Designing an antibody Fv against an archaeal polyketide cyclase

This site on an archaeal polyketide cyclase poses a mixed chemical problem. Aromatic rings and methionines lie among acidic side chains and exposed backbone, so a binder has to cover greasy surface while accommodating polar groups that would otherwise bond with water.

Target sequence: MKSVTESCVVPKPYDVVFGFLSNFDNMPKWSTKFVQSIKTENGHTKAVTPFGEMFVRIDSDRKTGVIDIFAGPAKSEMSPAYMRIISFSNNSCGVTFTFFQWPHTTDQMWEMFCDWIKIEVGNIKKLFS

Starting design: VH: QVELVQSGAEVKKPGESLKISCKGSGYTFTSYSSGWVRQAPGKGLEWMGIIRLSDGEKRYSPSFQGQVTISADKSISTAYLQWSSLKASDTAMYYCATVPFFETHFDYWGQGTLVTVSS VL: DIALTQPASVSGSPGQSITISCTGTSSDGKGIKFISWYQQHPGKAPKLMIYDVNYRGSGVSNRFSGSKSGNTASLTISGLQAEDEADYYCSSSDVSEMSFVFGGGTKLTVL

A model of the two together, with the target as the first chain:
């Protein structure tokens, strides 16, 4: 099973960075390869992606800096992506974003996702620079 | 278990309008996309465009942009291909095919609709 | 934008292995990605054989395999059989653009 982690350091306070990244409404601003737009339908918020509409759930914990992002075509069929925000002194923090090649992901698809995650973490760096 | 059933063969004259259909069954996910592929007599396959049934998002091949309209009715799992004014050069077999969620290929294909346009 | 070039025809005898090539050329320098292969018998709809370069479609014999080197993808058919006689099309897709392109097709004759 392959894995990838992309990371950056941003010169912004932890609460600002965590609050922004844990809010699903902000995903189109940084997750630009994956989330094209957001829609709400029948009380459910979905991401519009290159693969179609997906349910998204963000499980976050401000105490630990954990932001677990689940996305999939059904609420019972989601794949996780793991984000962690680490507070540093002097109003800076670290951001990590980790993804795994689950069994159904082909090698070509995995390579594309690795490229996307690199771009998306770069977007986070730009937004908070 | 996915099945695509296309509307029947058509014989038309130049300048007439036409709308053909592709009805799917056996779908377990709303994010399937329906593509349209043309095959002129004795020729190869040409991708015309695609529509995602869940949200109606669509793309056209540059060769077919402005020449046809692709649409869908999600409530009956049906995609459509439409001409406002047929030409003799539109004579071809037209296939619909699905792109499953997270996939990059045409998995299931309809039986084809033969469109004949002659004066 | 990418164009895919295939040989017009290939032939082989029963039991042999044959390879059909699919070479991508593009004005923007992109390589071929997400290559799939389709088999079409006369009067029939195409059938998916190979996707994402080297993954077999459901129910496809392991005599069919795919590979890629640089901008050339290949479909290999081992243990050639009479029923393999058909037209074969490669296709390349772009996930971000929701777009596809087909090669011109290759007629396989089994002698």
């Amino acid at each position: 099973m392959k894995s990838v982690t992309e990371s950056c350091v941003v010169p912004k306070p932890y609460d600002v960075v965590f609050g922004f990244l844990s809010n699903f409404d902000n995903m189109p601003k940084w997750s630009t390869k994956f989330v094209q737009s957001i829609k709400t339908e029948n009380g459910h918020t979905k991401a519009v992606t290159p693969f179609g509409e997906m349910f998204v759930r963000i499980d976050s914990d401000r105490k630990t800096g954990v932001i677990d992002i689940f996305a999939g075509p059904a609420k019972s069929e989601m794949s996780p992506a793991y984000m962690r925000i680490i507070s540093f002194s002097n109003n800076s923090c670290g951001v990590t974003f980790t993804f795994f090649q689950w069994p159904h992901t082909t090698d070509q698809m995995w390579e594309m996702f690795c490229d996307w995650i690199k771009i998306e973490v770069g977007n986070i760096k730009k937004l908070f620079s | 278990q996915v099945e695509l059933v296309q509307s029947g063969a058509e014989v038309k004259k130049p300048g007439e309008s036409l709308k053909i259909s592709c009805k799917g069954s056996g779908y377990t996910f709303t994010s399937y996309s329906s593509g349209w592929v043309r095959q002129a007599p004795g020729k190869g396959l040409e991708w015309m465009g695609i529509i995602r049934l869940s949200d109606g998002e669509k793309r056209y091949s540059p060769s077919f942009q402005g020449q046809v309209t692709i649409s869908a009715d999600k409530s009956i799992s049906t995609a459509y291909l439409q001409w406002s004014s047929l030409k003799a050069s539109d004579t071809a077999m037209y296939y619909c095919a699905t792109v499953p969620f997270f996939e990059t290929h045409f998995d299931y294909w309809g039986q084809g609709t033969l469109v004949t346009v002659s004066s | 934008d990418i164009a895919l070039t295939q040989p017009a025809s290939v032939s082989g005898s029963p039991g042999q292995s044959i390879t059909i090539s699919c070479t991508g050329t593009s004005s923007d320098g992109k390589g071929i990605k997400f290559i799939s292969w389709y088999q079409q018998h006369p009067g029939k709809a195409p059938k998916l054989m190979i996707y994402d370069v080297n993954y077999r479609g459901s129910g496809v014999s392991n005599r069919f395999s795919g590979s890629k080197s640089g901008n050339t993808a290949s479909l290999t058919i081992s243990g050639l059989q009479a029923e393999d006689e058909a037209d074969y099309y490669c296709s390349s897709s772009d996930v971000s653009e929701m777009s596809f392109v087909f090669g011109g097709g290759t007629k396989l004759t089994v002698l």

All structures and effects on binding here are computed judgments of a modelled interface, not measurements. Residues are numbered sequentially along each chain. Each variant is made from and compared with the parent sequence, the best design so far.

1. What happens with heavy-chain F102→M and light-chain S96→Q? The phenylalanine, in CDR-H3, rests against target F51 and M54, while the serine, in CDR-L3, only grazes target K33, Q36, P50 and W116.

Result: The variant ranks higher and becomes the parent sequence. Methionine keeps the old contacts and reaches target F113, while glutamine hydrogen-bonds to the target K33 backbone and meets W116. Flexibility and reach probably help, though neither swap is tested alone.

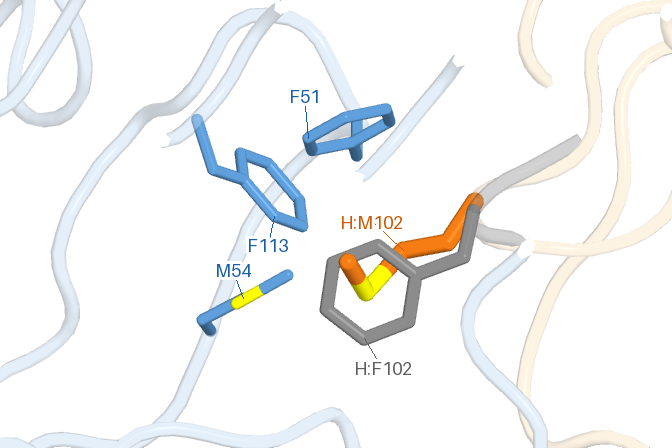
Heavy-chain F102→M beside target F51, M54 and F113, with the old side chain gray, the new one orange and the target blue. Dashes in these pictures mark polar contacts in a single prediction; the discussion ignores those that don't recur across predictions.

2. How do heavy-chain T30→I and M102→W fare with light-chain V95→F? The CDR-H1 threonine touches target P73, the methionine touches target F51, M54 and F113, and the CDR-L3 valine sits against target F51, M112 and W116.

Result: This is a far poorer predicted binder. Isoleucine makes no lasting contact, tryptophan loses target F113, and phenylalanine trades target M112 and W116 for P50. Light-chain Q96 also loses its backbone hydrogen bond. The rings may be too bulky for these spaces.

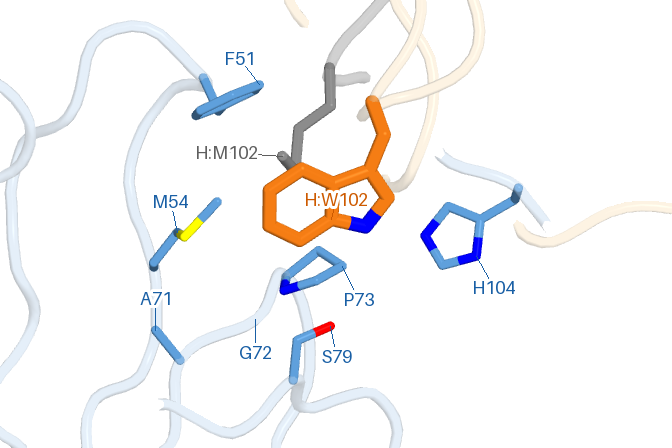
Heavy-chain M102→W with target residues including F51, M54 and P73.

3. What follows from light-chain F34→G and Y51→H? The CDR-L1 phenylalanine lies across Q108, M109 and M112 on a target helix, and the framework tyrosine brushes target T106.

Result: The variant ranks far lower. It cannot be placed reliably on the target, so its contacts are unknown. Removing the ring that covers the helix is a plausible cause.

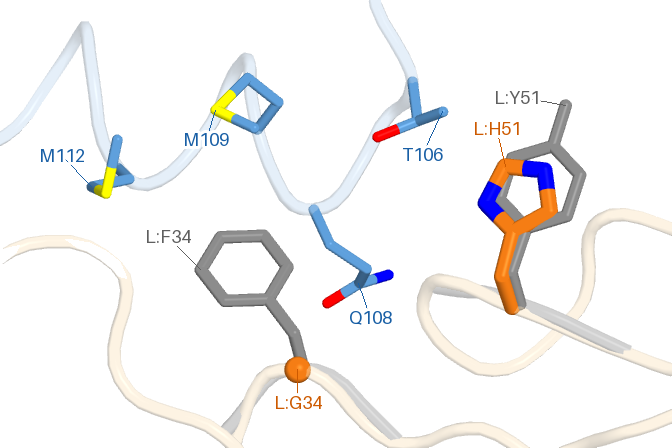
Light-chain F34→G and Y51→H, overlaid on the parent pose, with target T106, Q108, M109 and M112.

4. What if heavy-chain M102→F accompanies light-chain Y51→F and Y55→K? The methionine contacts target F51, M54 and F113. Light-chain Y51 skims target T106, while light-chain Y55, in CDR-L2, leans on it and hydrogen-bonds to the target D107 backbone.

Result: The swaps are predicted to impair binding severely, and no dependable pose emerges. The starting design accommodates phenylalanine at heavy-chain 102, so losing the light-chain Y55 contacts may add to any cost of that reversal.

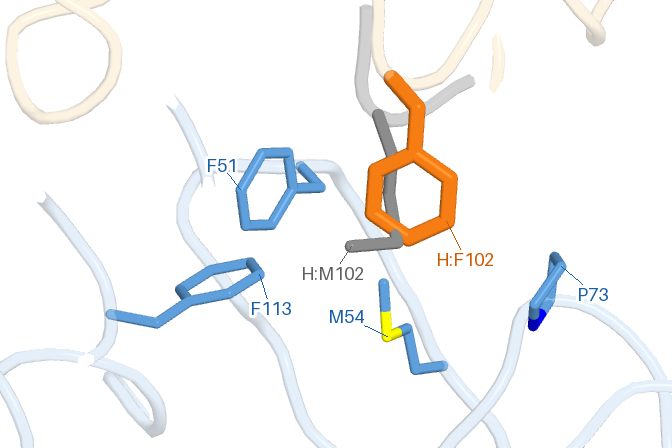
Heavy-chain M102→F with target F51, M54, P73 and F113.

5. How does heavy-chain R52→L combine with light-chain F34→G? The CDR-H2 arginine hydrogen-bonds to the target P50 backbone and lies along F51 and G52. The phenylalanine covers target Q108, M109 and M112.

Result: The pair ranks far lower. The pose shifts, leucine retains only target F51, and glycine scarcely reaches target Q108. New contacts elsewhere apparently cannot make up for the lost hydrogen bonding and helix coverage.

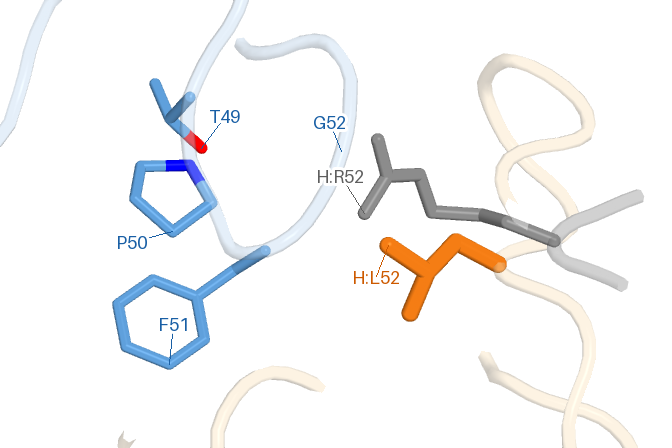
Heavy-chain R52→L beside target T49, P50, F51 and G52.

6. What do heavy-chain S54→Y and F101→I do? The CDR-H2 serine has no stable contact, while the CDR-H3 phenylalanine meets target F51, M54 and P73.

Result: Predicted binding is greatly impaired. Tyrosine gains hydrogen bonds to the backbone of target G52 and E53, but isoleucine loses target F51, and heavy-chain R52 lets go of target P50 and F51. The new bonds may come at the expense of more useful contacts.

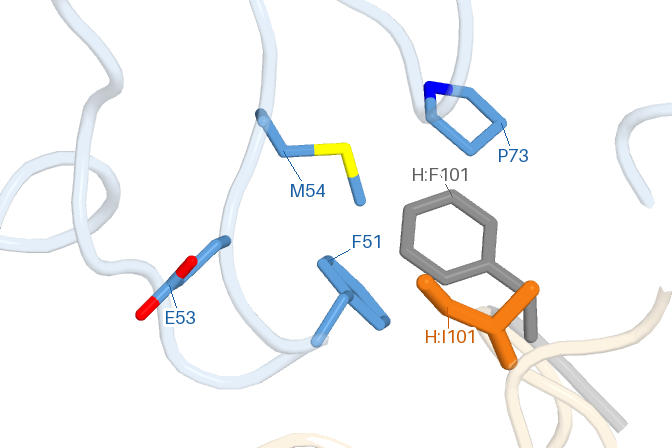
Heavy-chain F101→I with target F51, E53, M54 and P73.

7. Where do heavy-chain R52→H and E103→G lead? The arginine engages the target loop from P50 to G52, and the CDR-H3 glutamate has no regular target partner.

Result: The swaps are predicted to improve binding, and both enter the parent sequence. Histidine hydrogen-bonds to the backbone of target P50 and G52 while staying against F51. Heavy-chain S54 gains a bond to the target E53 backbone, and heavy-chain F101 trades target F51 for G72. A compact polar ring seems to suit this loop, although the glycine, which makes no lasting contact, could help indirectly.

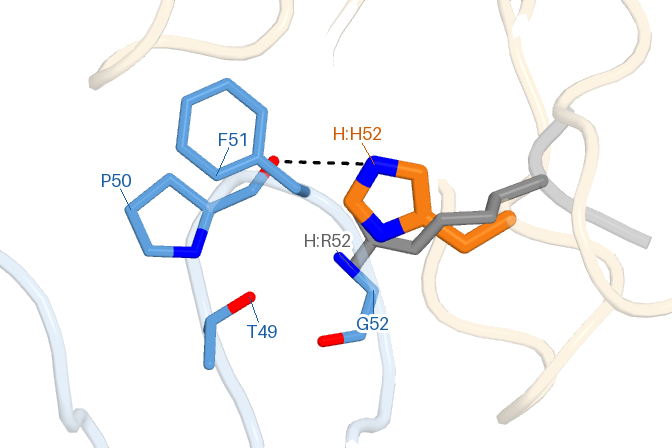
Heavy-chain R52→H beside target T49, P50, F51 and G52.

8. What comes of heavy-chain S31→R and F101→M? The CDR-H1 serine just reaches target P73, and the phenylalanine rests on target M54, G72 and P73.

Result: The ranking is about unchanged, and the parent sequence stays. Arginine lies against target P73 and forms a salt bridge with E77, while methionine contacts target F51, M54 and P73. Both swaps may be neutral, or a gain may offset a loss.

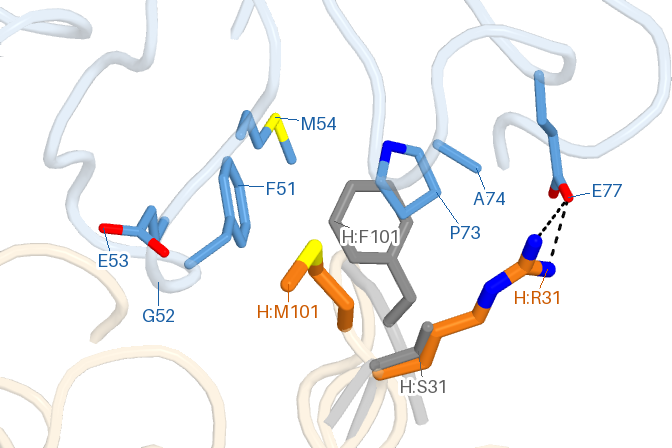
Heavy-chain S31→R and F101→M with target residues including F51, M54, P73 and E77.

9. How do light-chain D52→L and V95→L affect the design? The CDR-L2 aspartate hydrogen-bonds to target T106 and touches Q108. The valine nestles against target F51, M112 and W116.

Result: The variant is a much poorer predicted binder, with no trustworthy pose. Leucine cannot supply aspartate's side-chain hydrogen bond and may fit the valine's space badly, but these explanations cannot be separated.

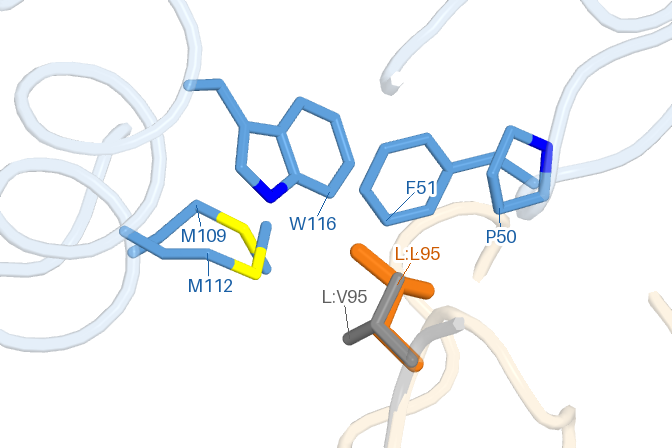
Light-chain V95→L, overlaid on the parent pose, with target P50, F51, M109, M112 and W116.

10. What about heavy-chain S31→G with light-chain F34→M and V95→I? The serine grazes target P73, the phenylalanine spans target Q108, M109 and M112, and the valine meets target F51, M112 and W116.

Result: This combination ranks lower. Glycine makes only glancing contact, methionine misses target M112, and isoleucine keeps valine's partners while adding target M109. Reduced helix coverage from light-chain 34 may outweigh that addition.

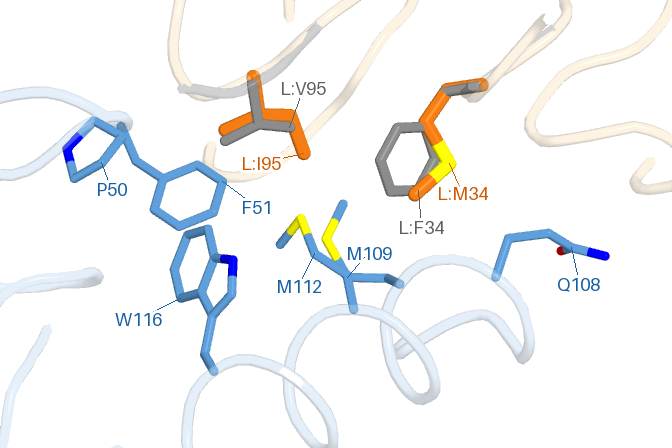
Light-chain V95→I and F34→M with target residues including F51, Q108, M109, M112 and W116.

11. What is the effect of heavy-chain S54→H and M102→V? The serine touches target E53 and bonds to its backbone, while the methionine reaches target F51, M54 and F113.

Result: The design ranks far below the parent sequence. Histidine preserves the backbone bond, but valine exchanges target M54 and F113 for M109. A short, branched side chain probably cannot reach across this hydrophobic patch.

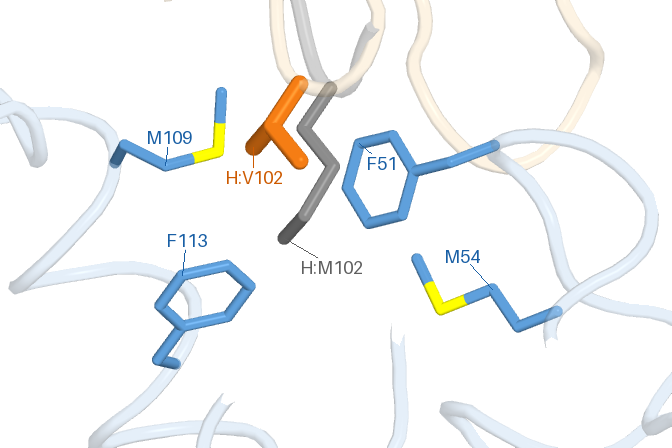
Heavy-chain M102→V with target F51, M54, M109 and F113.

12. How does heavy-chain F101→W pair with light-chain V95→A? The phenylalanine contacts target M54, G72 and P73, and the valine contacts target F51, M112 and W116.

Result: Together they are predicted to impair binding sharply. Tryptophan keeps the same partners, whereas alanine loses target W116, and light-chain Q96 loses its bond to the target K33 backbone. A loosened CDR-L3 is a likely reason, though tryptophan's bulk could contribute.

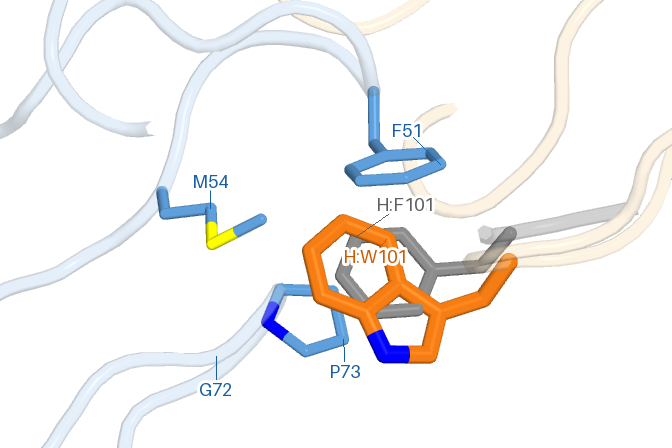
Heavy-chain F101→W with target F51, M54, G72 and P73.

13. What happens when heavy-chain H52→Q and F101→M join light-chain M98→Q? The histidine bonds to the backbone of target P50 and G52 and presses against F51 and G52. The phenylalanine meets target M54, G72 and P73, and the CDR-L3 methionine brushes target P50.

Result: A far poorer predicted binder emerges. Heavy-chain Q52 keeps the hydrogen bonds but loses the packing, heavy-chain M101 trades target G72 for F51, and light-chain Q98 stays peripheral. Since heavy-chain F101→M also appears in variant 8 without a net loss, the missing histidine ring is a reasonable suspect.

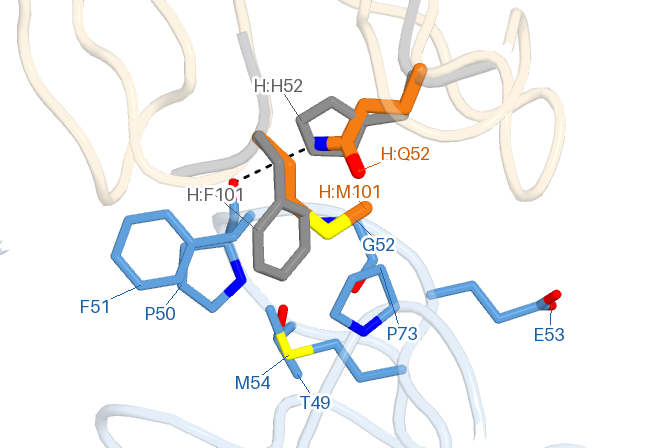
Heavy-chain H52→Q and F101→M with target T49 through M54 and P73.

14. How do heavy-chain S31→R, D55→N and E57→N fare? The serine skims target P73. In CDR-H2, the aspartate sits against target E53 and the glutamate has no persistent contact.

Result: The variant ranks higher, and all three swaps carry forward. Arginine meets target P73 and forms a salt bridge with E77. Heavy-chain N55 stays against target E53, and heavy-chain N57 grazes target V48. The same salt bridge brings no net gain in variant 8, so removing negative charge near target E53 may matter, as may retaining heavy-chain F101.

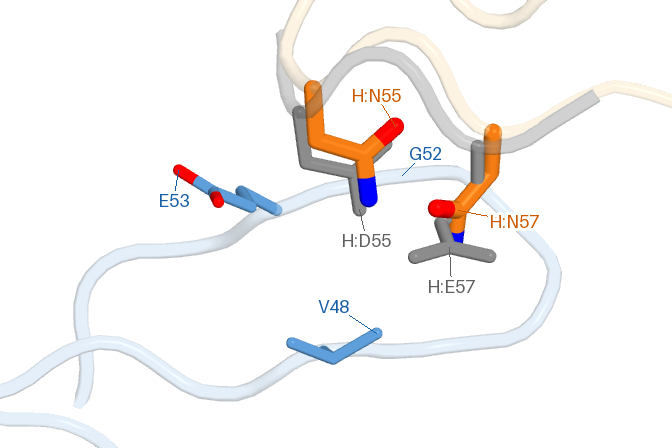
Heavy-chain D55→N and E57→N with target V48, G52 and E53.

15. What do heavy-chain H105→R and light-chain F100→T change? These residues lie in CDR-H3 and CDR-L3, respectively, and neither consistently touches the target.

Result: Predicted binding is essentially level, so the parent sequence stays. Neither replacement makes lasting contact, which probably explains the indifference.

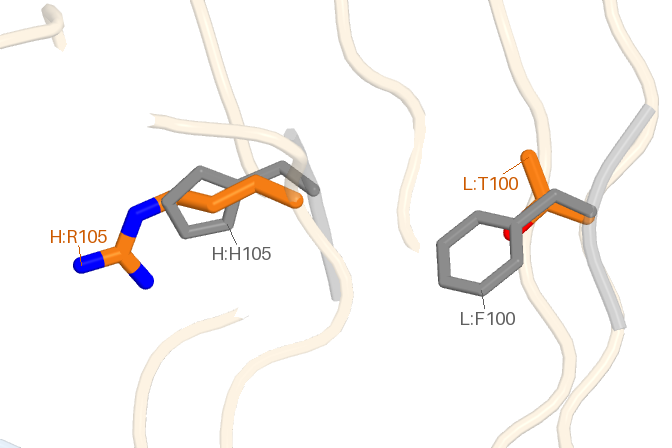
Heavy-chain H105→R and light-chain F100→T, with no target residue near enough to draw.

The best design overall is variant 14, which ranks far higher than the start and has a confidently predicted interface. It carries heavy-chain S31→R, R52→H, D55→N, E57→N, F102→M and E103→G, plus light-chain S96→Q.

Final design: VH: QVELVQSGAEVKKPGESLKISCKGSGYTFTRYSSGWVRQAPGKGLEWMGIIHLSNGNKRYSPSFQGQVTISADKSISTAYLQWSSLKASDTAMYYCATVPFMGTHFDYWGQGTLVTVSS VL: DIALTQPASVSGSPGQSITISCTGTSSDGKGIKFISWYQQHPGKAPKLMIYDVNYRGSGVSNRFSGSKSGNTASLTISGLQAEDEADYYCSSSDVQEMSFVFGGGTKLTVL

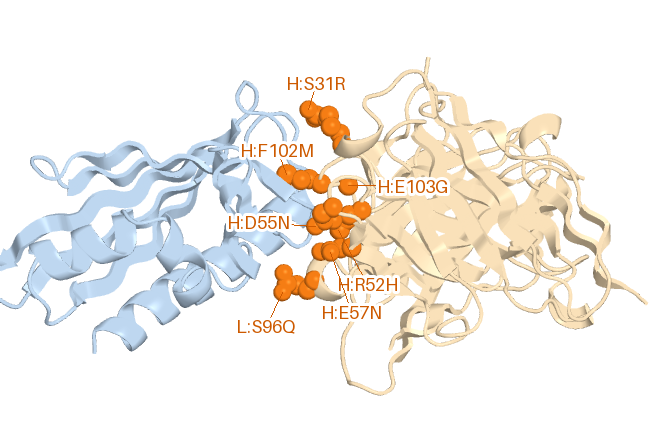
The final complex, with the target pale blue, the binder pale orange and side chains that differ from the start as orange spheres.

What does this target want from a binder? Every variant combines swaps, so preferences at single positions are inferred. At the hydrophobic center, the predictions favor a long, flexible methionine at heavy-chain 102 against target F51, M54 and F113. They also favor phenylalanine at heavy-chain 101 over target M54 and P73, another at light-chain 34 across the target helix, and a compact valine at light-chain 95 against target F51, M112 and W116.

Around that center, the predictions favor polar groups that both pack and hydrogen-bond: heavy-chain H52 at the target P50–G52 loop, light-chain Q96 at target K33, and light-chain D52 and Y55 at target T106 and D107. Along the acidic edge, they favor neutral residues at heavy-chain 55 and 57, together with heavy-chain R31 facing target E77.

The predictions disfavor designs that strip the ring from light-chain 34, resize light-chain 95, put tryptophan or valine at heavy-chain 102, or replace the hydrogen-bonding residue at position 52 of either chain with leucine.